Target: Cyclophilin-like domain-containing protein, from Bacillaceae.

Target sequence: MLSITLNTSRVQQTDVEENGHQVEHGNMFQSNEEDSLYMENQQLLITFGDEQLKATIEDNATTRDLIEQLPMTITMHDLYNREKYVEISGLAVEETNISHYSKGDISYWTPGEAFVIYYKGNQEPLNGLVKMGEILKGVELLANYPGDIEVTISS

Starting minibinder: SNLTPRERAAYRELIELVNKLIDIVAKAPEPISFVVIMRALYEHAGRKKMKQEVHDLIVRVFTKYKRRVRSNEQIRSLALKALRELRASLRAAL

Folding the sequences together gives this model.
């Protein structure tokens, strides 16, 4: 029997994705110096409260769509004191590529179109994930910010 | 139906969860988001190793009703409609 404990401190369906990022039309054609474009070793910066954390970023259709929208400031919601999430509709998904999450993972949960930062867990099973990146250090600090938080994602 | 006895038992367990969620969603002081409801269903189906078609059904039903939301006031009623339609679809497969 599933014991259902929903940490539902508030309704969050009205998170209209705010276009609060500074609109910049930096449509720079990417300079490929050597005829080859490399996208490796990019990092995301995750800023909330007094913290700024670094994250790796994967190279896939989902992350490329996210990067096109950066920087962004979003209100993320808490689920189970385990993850912060926000709906970001319409990111491209070629394939889901992981079936579990761990503390530090940044993922797109495709069934809910949710951008997720996990700050607890170790190899927890969940289908429908695209791995987007990983916060290498300090992700547990999210536990100090219960409920909704404003998060700025930049690169 | 073409379900094995094990599959039928898993469908009944999922229906039992849906019944509990209907009660929780209806009585909650604030509406519960579609993401939270879908997460509970999806994690249950994953833990029970239910087939992909069950996961797909959850997504299809909930996405249909989520698309109809135009205001916060509709969230509870549309979530309940989604849960009831999911329940009906699971029962029809039995």
């Amino acid at each position: 029997m599933l014991s259902i404990t929903l940490n539902t401190s508030r309704v969050q369906q009205t998170d209209v994705e705010e276009n609060g990022h500074q609109v910049e039309h930096g449509n720079m054609f990417q300079s490929n110096e050597e005829d080859s474009l490399y996208m490796e070793n990019q990092q995301l910066l995750i800023t909330f409260g007094d913290e700024q954390l670094k994250a790796t970023i994967e190279d896939n259709a989902t992350t490329r769509d996210l990067i096109e929208q950066l920087p962004m400031t979003i209100t993320m919601h808490d689920l189970y004191n385990r993850e912060k999430y926000v709906e970001i509709s319409g990111l491209a998904v070629e394939e889901t590529n992981i079936s579990h999450y761990s503390k530090g993972d940044i993922s797109y949960w495709t069934p809910g179109e949710a951008f997720v930062i996990y700050y607890k867990g170790n190899q927890e099973p969940l289908n429908g994930l695209v791995k987007m990146g990983e916060i290498l250090k300090g992700v547990e600090l999210l536990a100090n910010y219960p409920g909704d938080i404003e998060v700025t994602i930049s690169s | 139906s073409n379900l094995t006895p094990r599959e039928r038992a898993a469908y009944r367990e999922l229906i039992e969860l849906v019944n509990k969620l209907i009660d929780i969603v209806a009585k909650a002081p604030e509406p519960i988001s579609f993401v939270v409801i879908m997460r509970a269903l999806y994690e249950h189906a994953g833990r029970k190793k239910m087939k992909q078609e069950v996961h797909d059904l959850i997504v299809r039903v909930f996405t249909k009703y989520k698309r109809r939301v135009r205001s916060n006031e509709q969230i509870r009623s549309l979530a309940l409609k989604a849960l009831r339609e999911l329940r009906a679809s699971l029962r029809a497969a039995l």

All structures and binding outcomes here were computed predictions, and none was tested by experiment.

## Mutant 1: H55→I/N72→D

In the starting binder, H55 on helix 3 grazed target N127, and N72 on helix 4 grazed target Q13. On a first look, the pair seemed to hurt predicted binding. Neither new residue held a contact, and the binder shifted, separating its V59 from target P111 while its V35 and R39 reached target A114 and Y101. Losing the polar histidine may have mattered, but the substitutions were not separated.

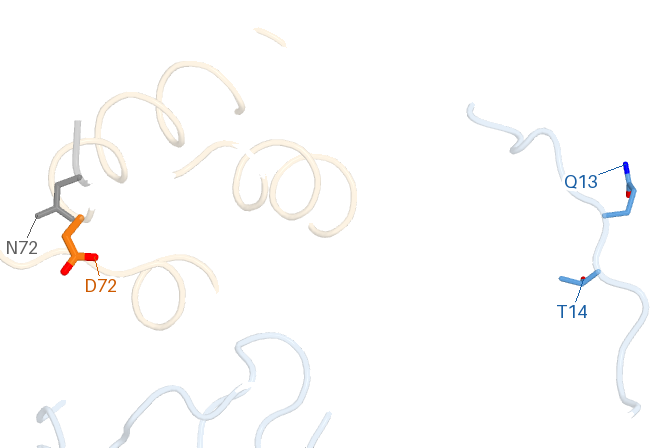
N72→D near target Q13 and T14, with the old side chain in gray, the new one in orange and target residues in blue. These views use one predicted model apiece and draw its polar contacts as dashes; the text follows the consensus of the predictions, so the two can differ.

## Mutant 2: N72→Y

Binder N72, at the fringe of the interface by target Q13, became tyrosine. Predicted binding held steady. The ring found no lasting partner, suggesting that this position contributed little.

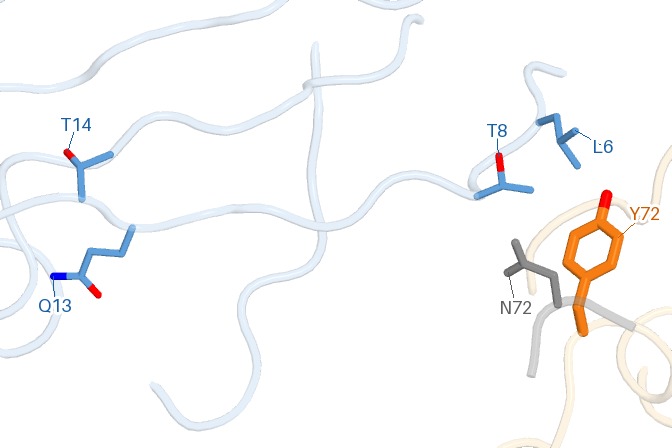
N72→Y with target L6, T8, Q13 and T14.

## Mutant 3: D23→E/R39→K

Binder D23 on helix 1 had no stable target contact. R39 on helix 2 lay against target L79, W109 and L126 and formed a salt bridge with E83, close to the positive R82. The computed verdict was an improved binder, and this mutant became the parent.

Binder E23 stayed free of the target, while K39 kept the salt bridge and the W109 contact, still near R82. The smaller lysine may have fitted this charged site more easily, although a contribution from E23 could not be excluded.

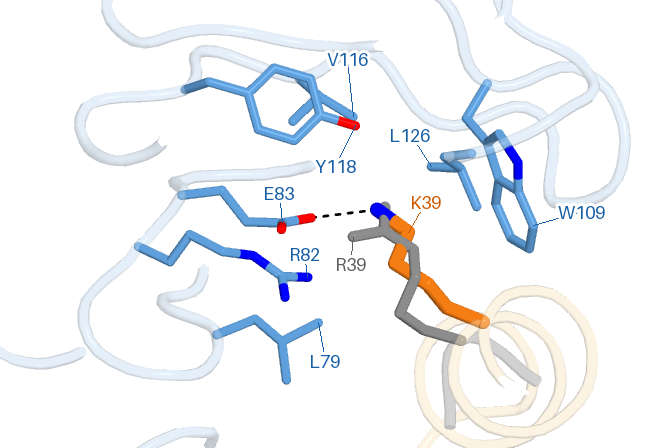
R39→K among target L79, R82, E83, W109 and L126.

## Mutant 4: V59→A

Binder V59 on helix 3 rested against target P111. Trimming it to alanine seemed to help predicted binding greatly, and the mutant became the new parent. A59 made no lasting contact, but binder Q52 gained a hydrogen bond to target N127. Removing the branched side chain plausibly let helix 3 settle better against the target.

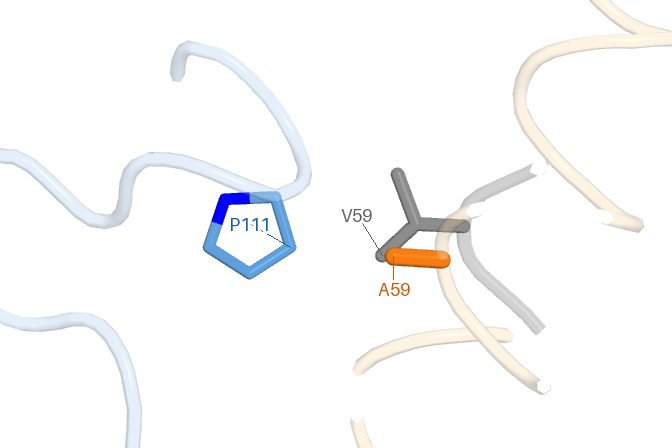
V59→A beside target P111.

## Mutant 5: P29→E

P29 sat in a binder loop without a regular target partner. With glutamate there, modelled binding was about level. E29 also made no contact, and the loss of packing between binder V35 and target E87 apparently cost little.

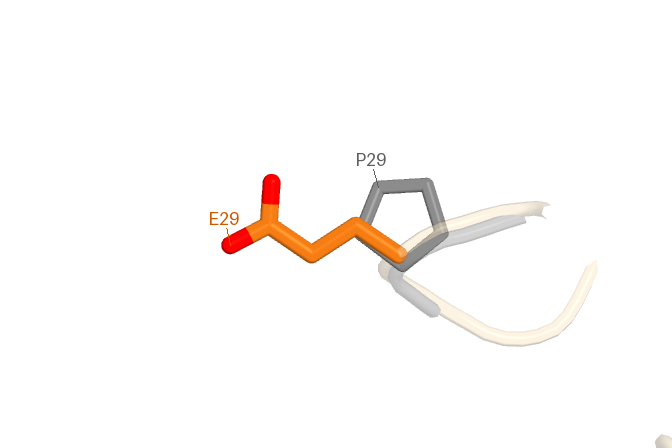
P29→E, with no target residue near enough to draw.

## Mutant 6: I32→V

Binder loop residue I32 leaned on target L6. The valine variant was predicted to be an equivalent binder. V32 no longer reached L6, and helix 1 lost a hydrogen bond to target L2 and some packing on I4. A new hydrogen bond from binder H55 to target N127 may have compensated.

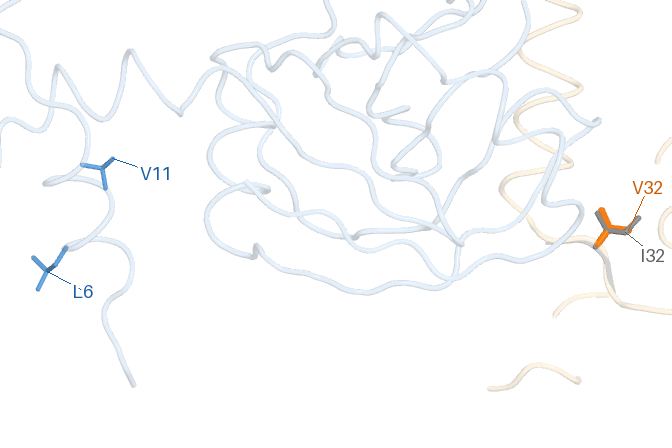
I32→V with target L6 and V11.

## Mutant 7: L17→I/K20→R

On binder helix 1, L17 touched target I4, while K20 lay along target L2 and hydrogen-bonded to its backbone. The two substitutions seemed neutral for predicted binding. Neither new residue kept a stable contact, which suggested that this grip on the target's N-terminus was dispensable.

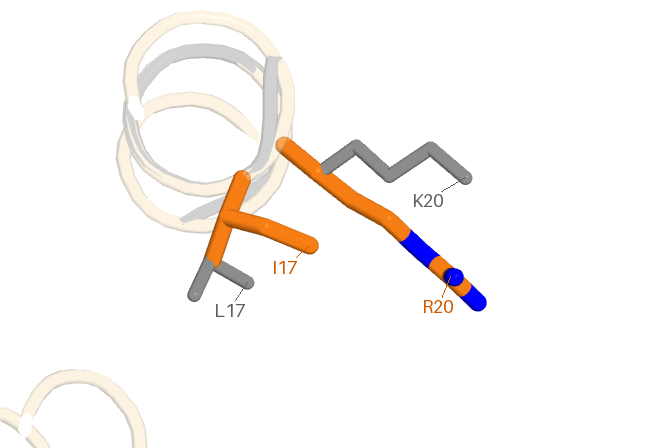
L17→I/K20→R, with the parent overlaid on the new pose and no target residue near enough to draw.

## Mutant 8: K20→Y

Binder K20, the partner of target L2, was replaced on its own. For K20→Y, expected binding stayed about the same. The binder repositioned and Y20 had no persistent contact, again implying that the lysine's hydrogen bond was not essential.

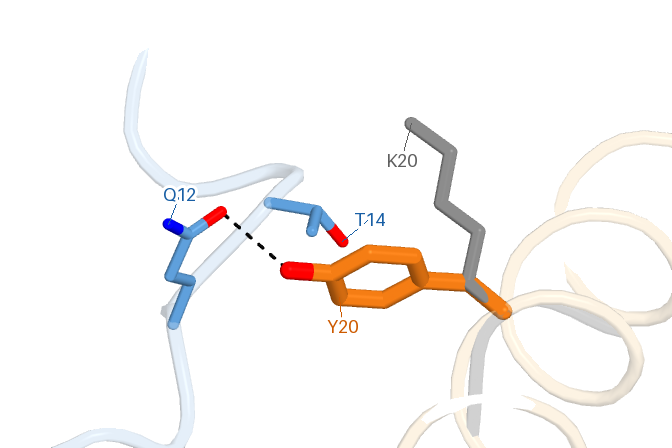
K20→Y near target Q12 and T14, with the parent overlaid on the new pose.

## Mutant 9: V35→L/K39→W

On binder helix 2, V35 nestled among target Y85, E87, W109 and G112. Binder K39 paired with target E83 and touched W109 and L126. The prediction for this variant was an impaired binder.

L35 retained only Y85 and G112. W39 spread across target L79, Y85, W109, A114, V116 and L126 and hydrogen-bonded to E83, but a neutral ring cannot form a salt bridge. The wider packing may not have repaid the lost charge pair, or leucine may have fitted poorly at 35.

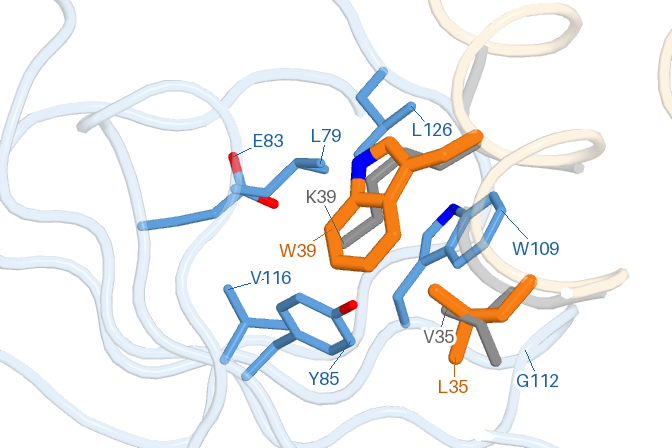
V35→L/K39→W among target L79, E83, Y85, W109, G112, V116 and L126.

## Mutant 10: A26→K/H55→Y

Binder A26 on helix 1 had no settled contact, and H55 rested on target N127. Together, the substitutions appeared to hurt modelled binding. K26 found no partner and Y55 still met N127, but the binder moved. Its P29, S33 and F34 engaged target Y80, Y85 and G112, while its L17 and K20 released the N-terminus. The bulkier ring at 55 could have driven this rearrangement.

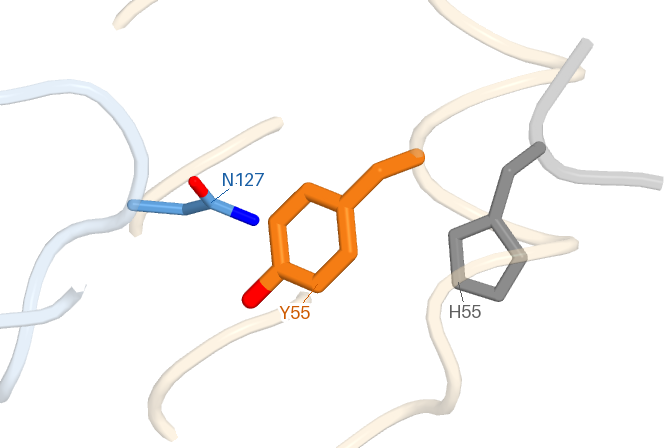
H55→Y beside target N127, with the parent overlaid on the new pose.

## Mutant 11: K20→N/H55→A

In the parent, K20 held target L2 and H55 touched target N127. With both shortened, predicted binding was lower. N20 only brushed target M1 and L2, and A55 lost N127, although binder K66 gained a salt bridge to target E113. Since position 20 had tolerated other substitutions, the missing histidine was the likelier cause.

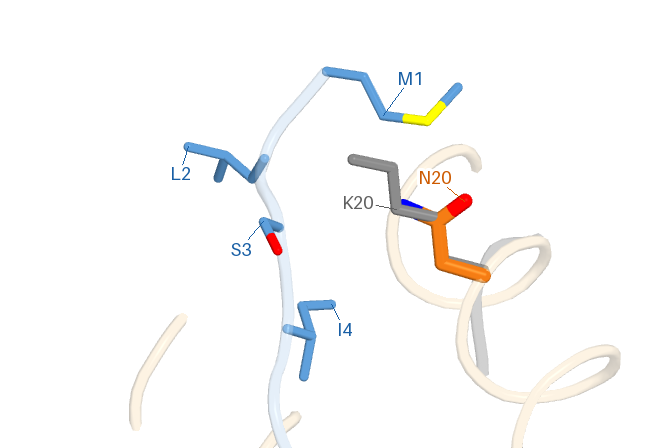
K20→N with target M1, L2, S3 and I4.

## Mutant 12: E16→I/K20→S

Binder E16 on helix 1 skimmed target L2, the residue held by binder K20. The computed verdict was a binder equivalent to the parent. I16 lost touch with L2 and S20 scarcely reached it, while binder H55 gained a hydrogen bond to target N127. That bond may have offset a small loss on helix 1.

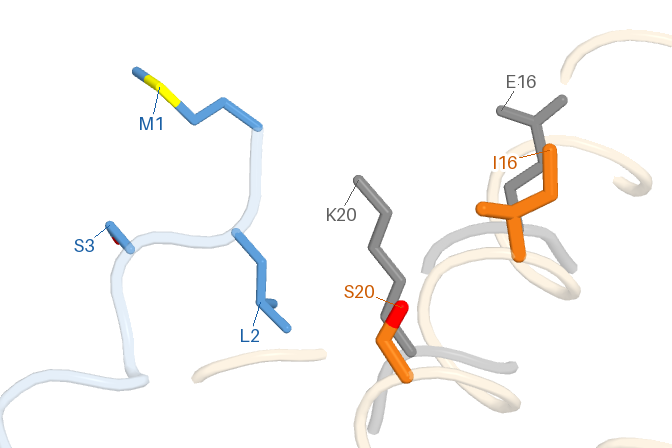
E16→I/K20→S with target M1, L2 and S3.

## Mutant 13: Y42→F/H44→L

On binder helix 2, Y42 sat against target W109, P111, L126 and N127, and H44 touched target L2. The pair looked binding-neutral in the prediction. F42 kept all of its partners but L126, while L44 and binder K20 no longer packed against L2. Binder H55 again hydrogen-bonded to target N127. The ring at 42 therefore seemed to matter more than its hydroxyl.

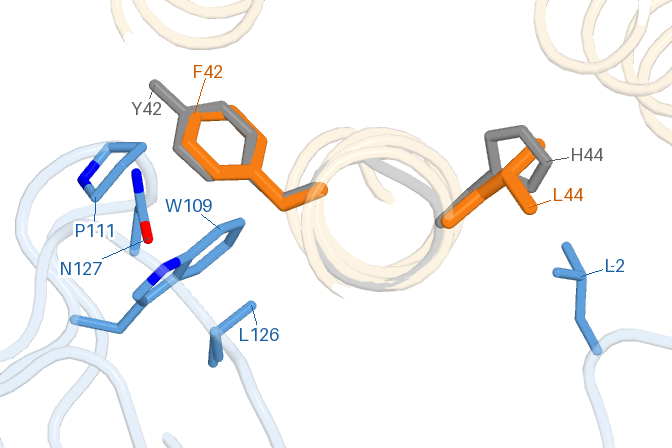
Y42→F/H44→L with target L2, W109, P111, L126 and N127.

## Mutant 14: K20→L/Y42→H

This mutant replaced binder K20, beside target L2, and Y42, which covered target W109, P111, L126 and N127. Predicted binding was far lower. H42 reached only W109 and P111, and L20 had no lasting partner. The binder shifted, taking helix 1 off target I4 and bringing its K39 near the like-charged target R82. A smaller, more polar ring probably suited this largely hydrophobic patch poorly, though Y42→H was not tried alone.

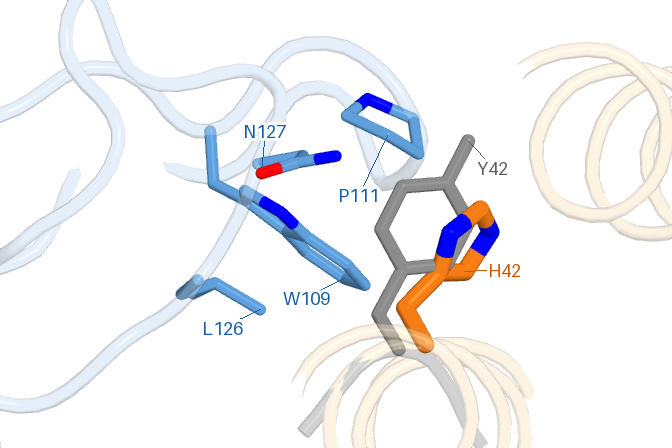
Y42→H against target W109, P111, L126 and N127.

## Mutant 15: K39→R/H55→Y

Binder K39 bridged to target E83 and touched W109 and L126, while binder H55 lay on target N127. This variant was predicted to be a severely impaired binder. R39 kept those contacts and added target L79 and a hydrogen bond to Y101, but sat near the positive R82. Y55 stayed on N127, and the binder moved, trading contacts much as in mutant 10. The larger drop here was consistent with arginine adding a penalty to that of tyrosine.

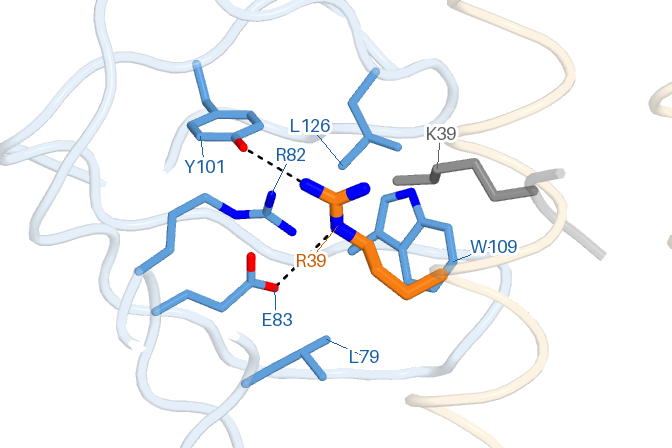
K39→R among target L79, R82, E83, Y101, W109 and L126, with the parent overlaid on the new pose.

## Final design

The best design was mutant 4, which carried D23→E/R39→K/V59→A. It had a confidently modelled interface and was predicted to bind far better than the starting minibinder.

Final sequence: SNLTPRERAAYRELIELVNKLIEIVAKAPEPISFVVIMKALYEHAGRKKMKQEVHDLIARVFTKYKRRVRSNEQIRSLALKALRELRASLRAAL

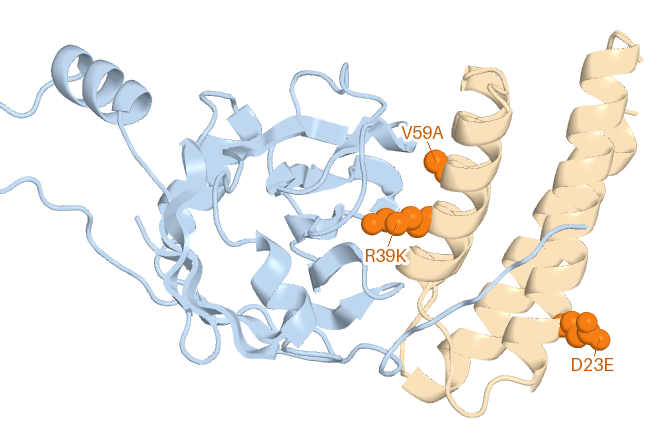
The final complex, with the target in pale blue, the binder in pale orange and the D23→E/R39→K/V59→A side chains as orange spheres.

## What the predictions favored

Binder helix 2 carried the interface, with V35, M38, K39 and Y42 gathered around target W109. The predictions favored a compact valine at 35, a lysine at 39 paired with target E83, and tyrosine or phenylalanine at 42. Binder E43 and K66 formed salt bridges with target R82 and E87, but neither they nor M38 were varied.

On helix 3, the clearest preference was for alanine over valine at 59, facing target P111. Binder Q52 and H55 offered polar partners to target N127, and every mutant that replaced H55 fared worse. Contacts with the target's N-terminus from binder positions 17, 20, 32 and 44 appeared expendable.

The substitutions to avoid, according to the predictions, were histidine at 42, tryptophan or arginine at 39, leucine at 35, and isoleucine, alanine or tyrosine at 55, though each was judged only alongside a second change.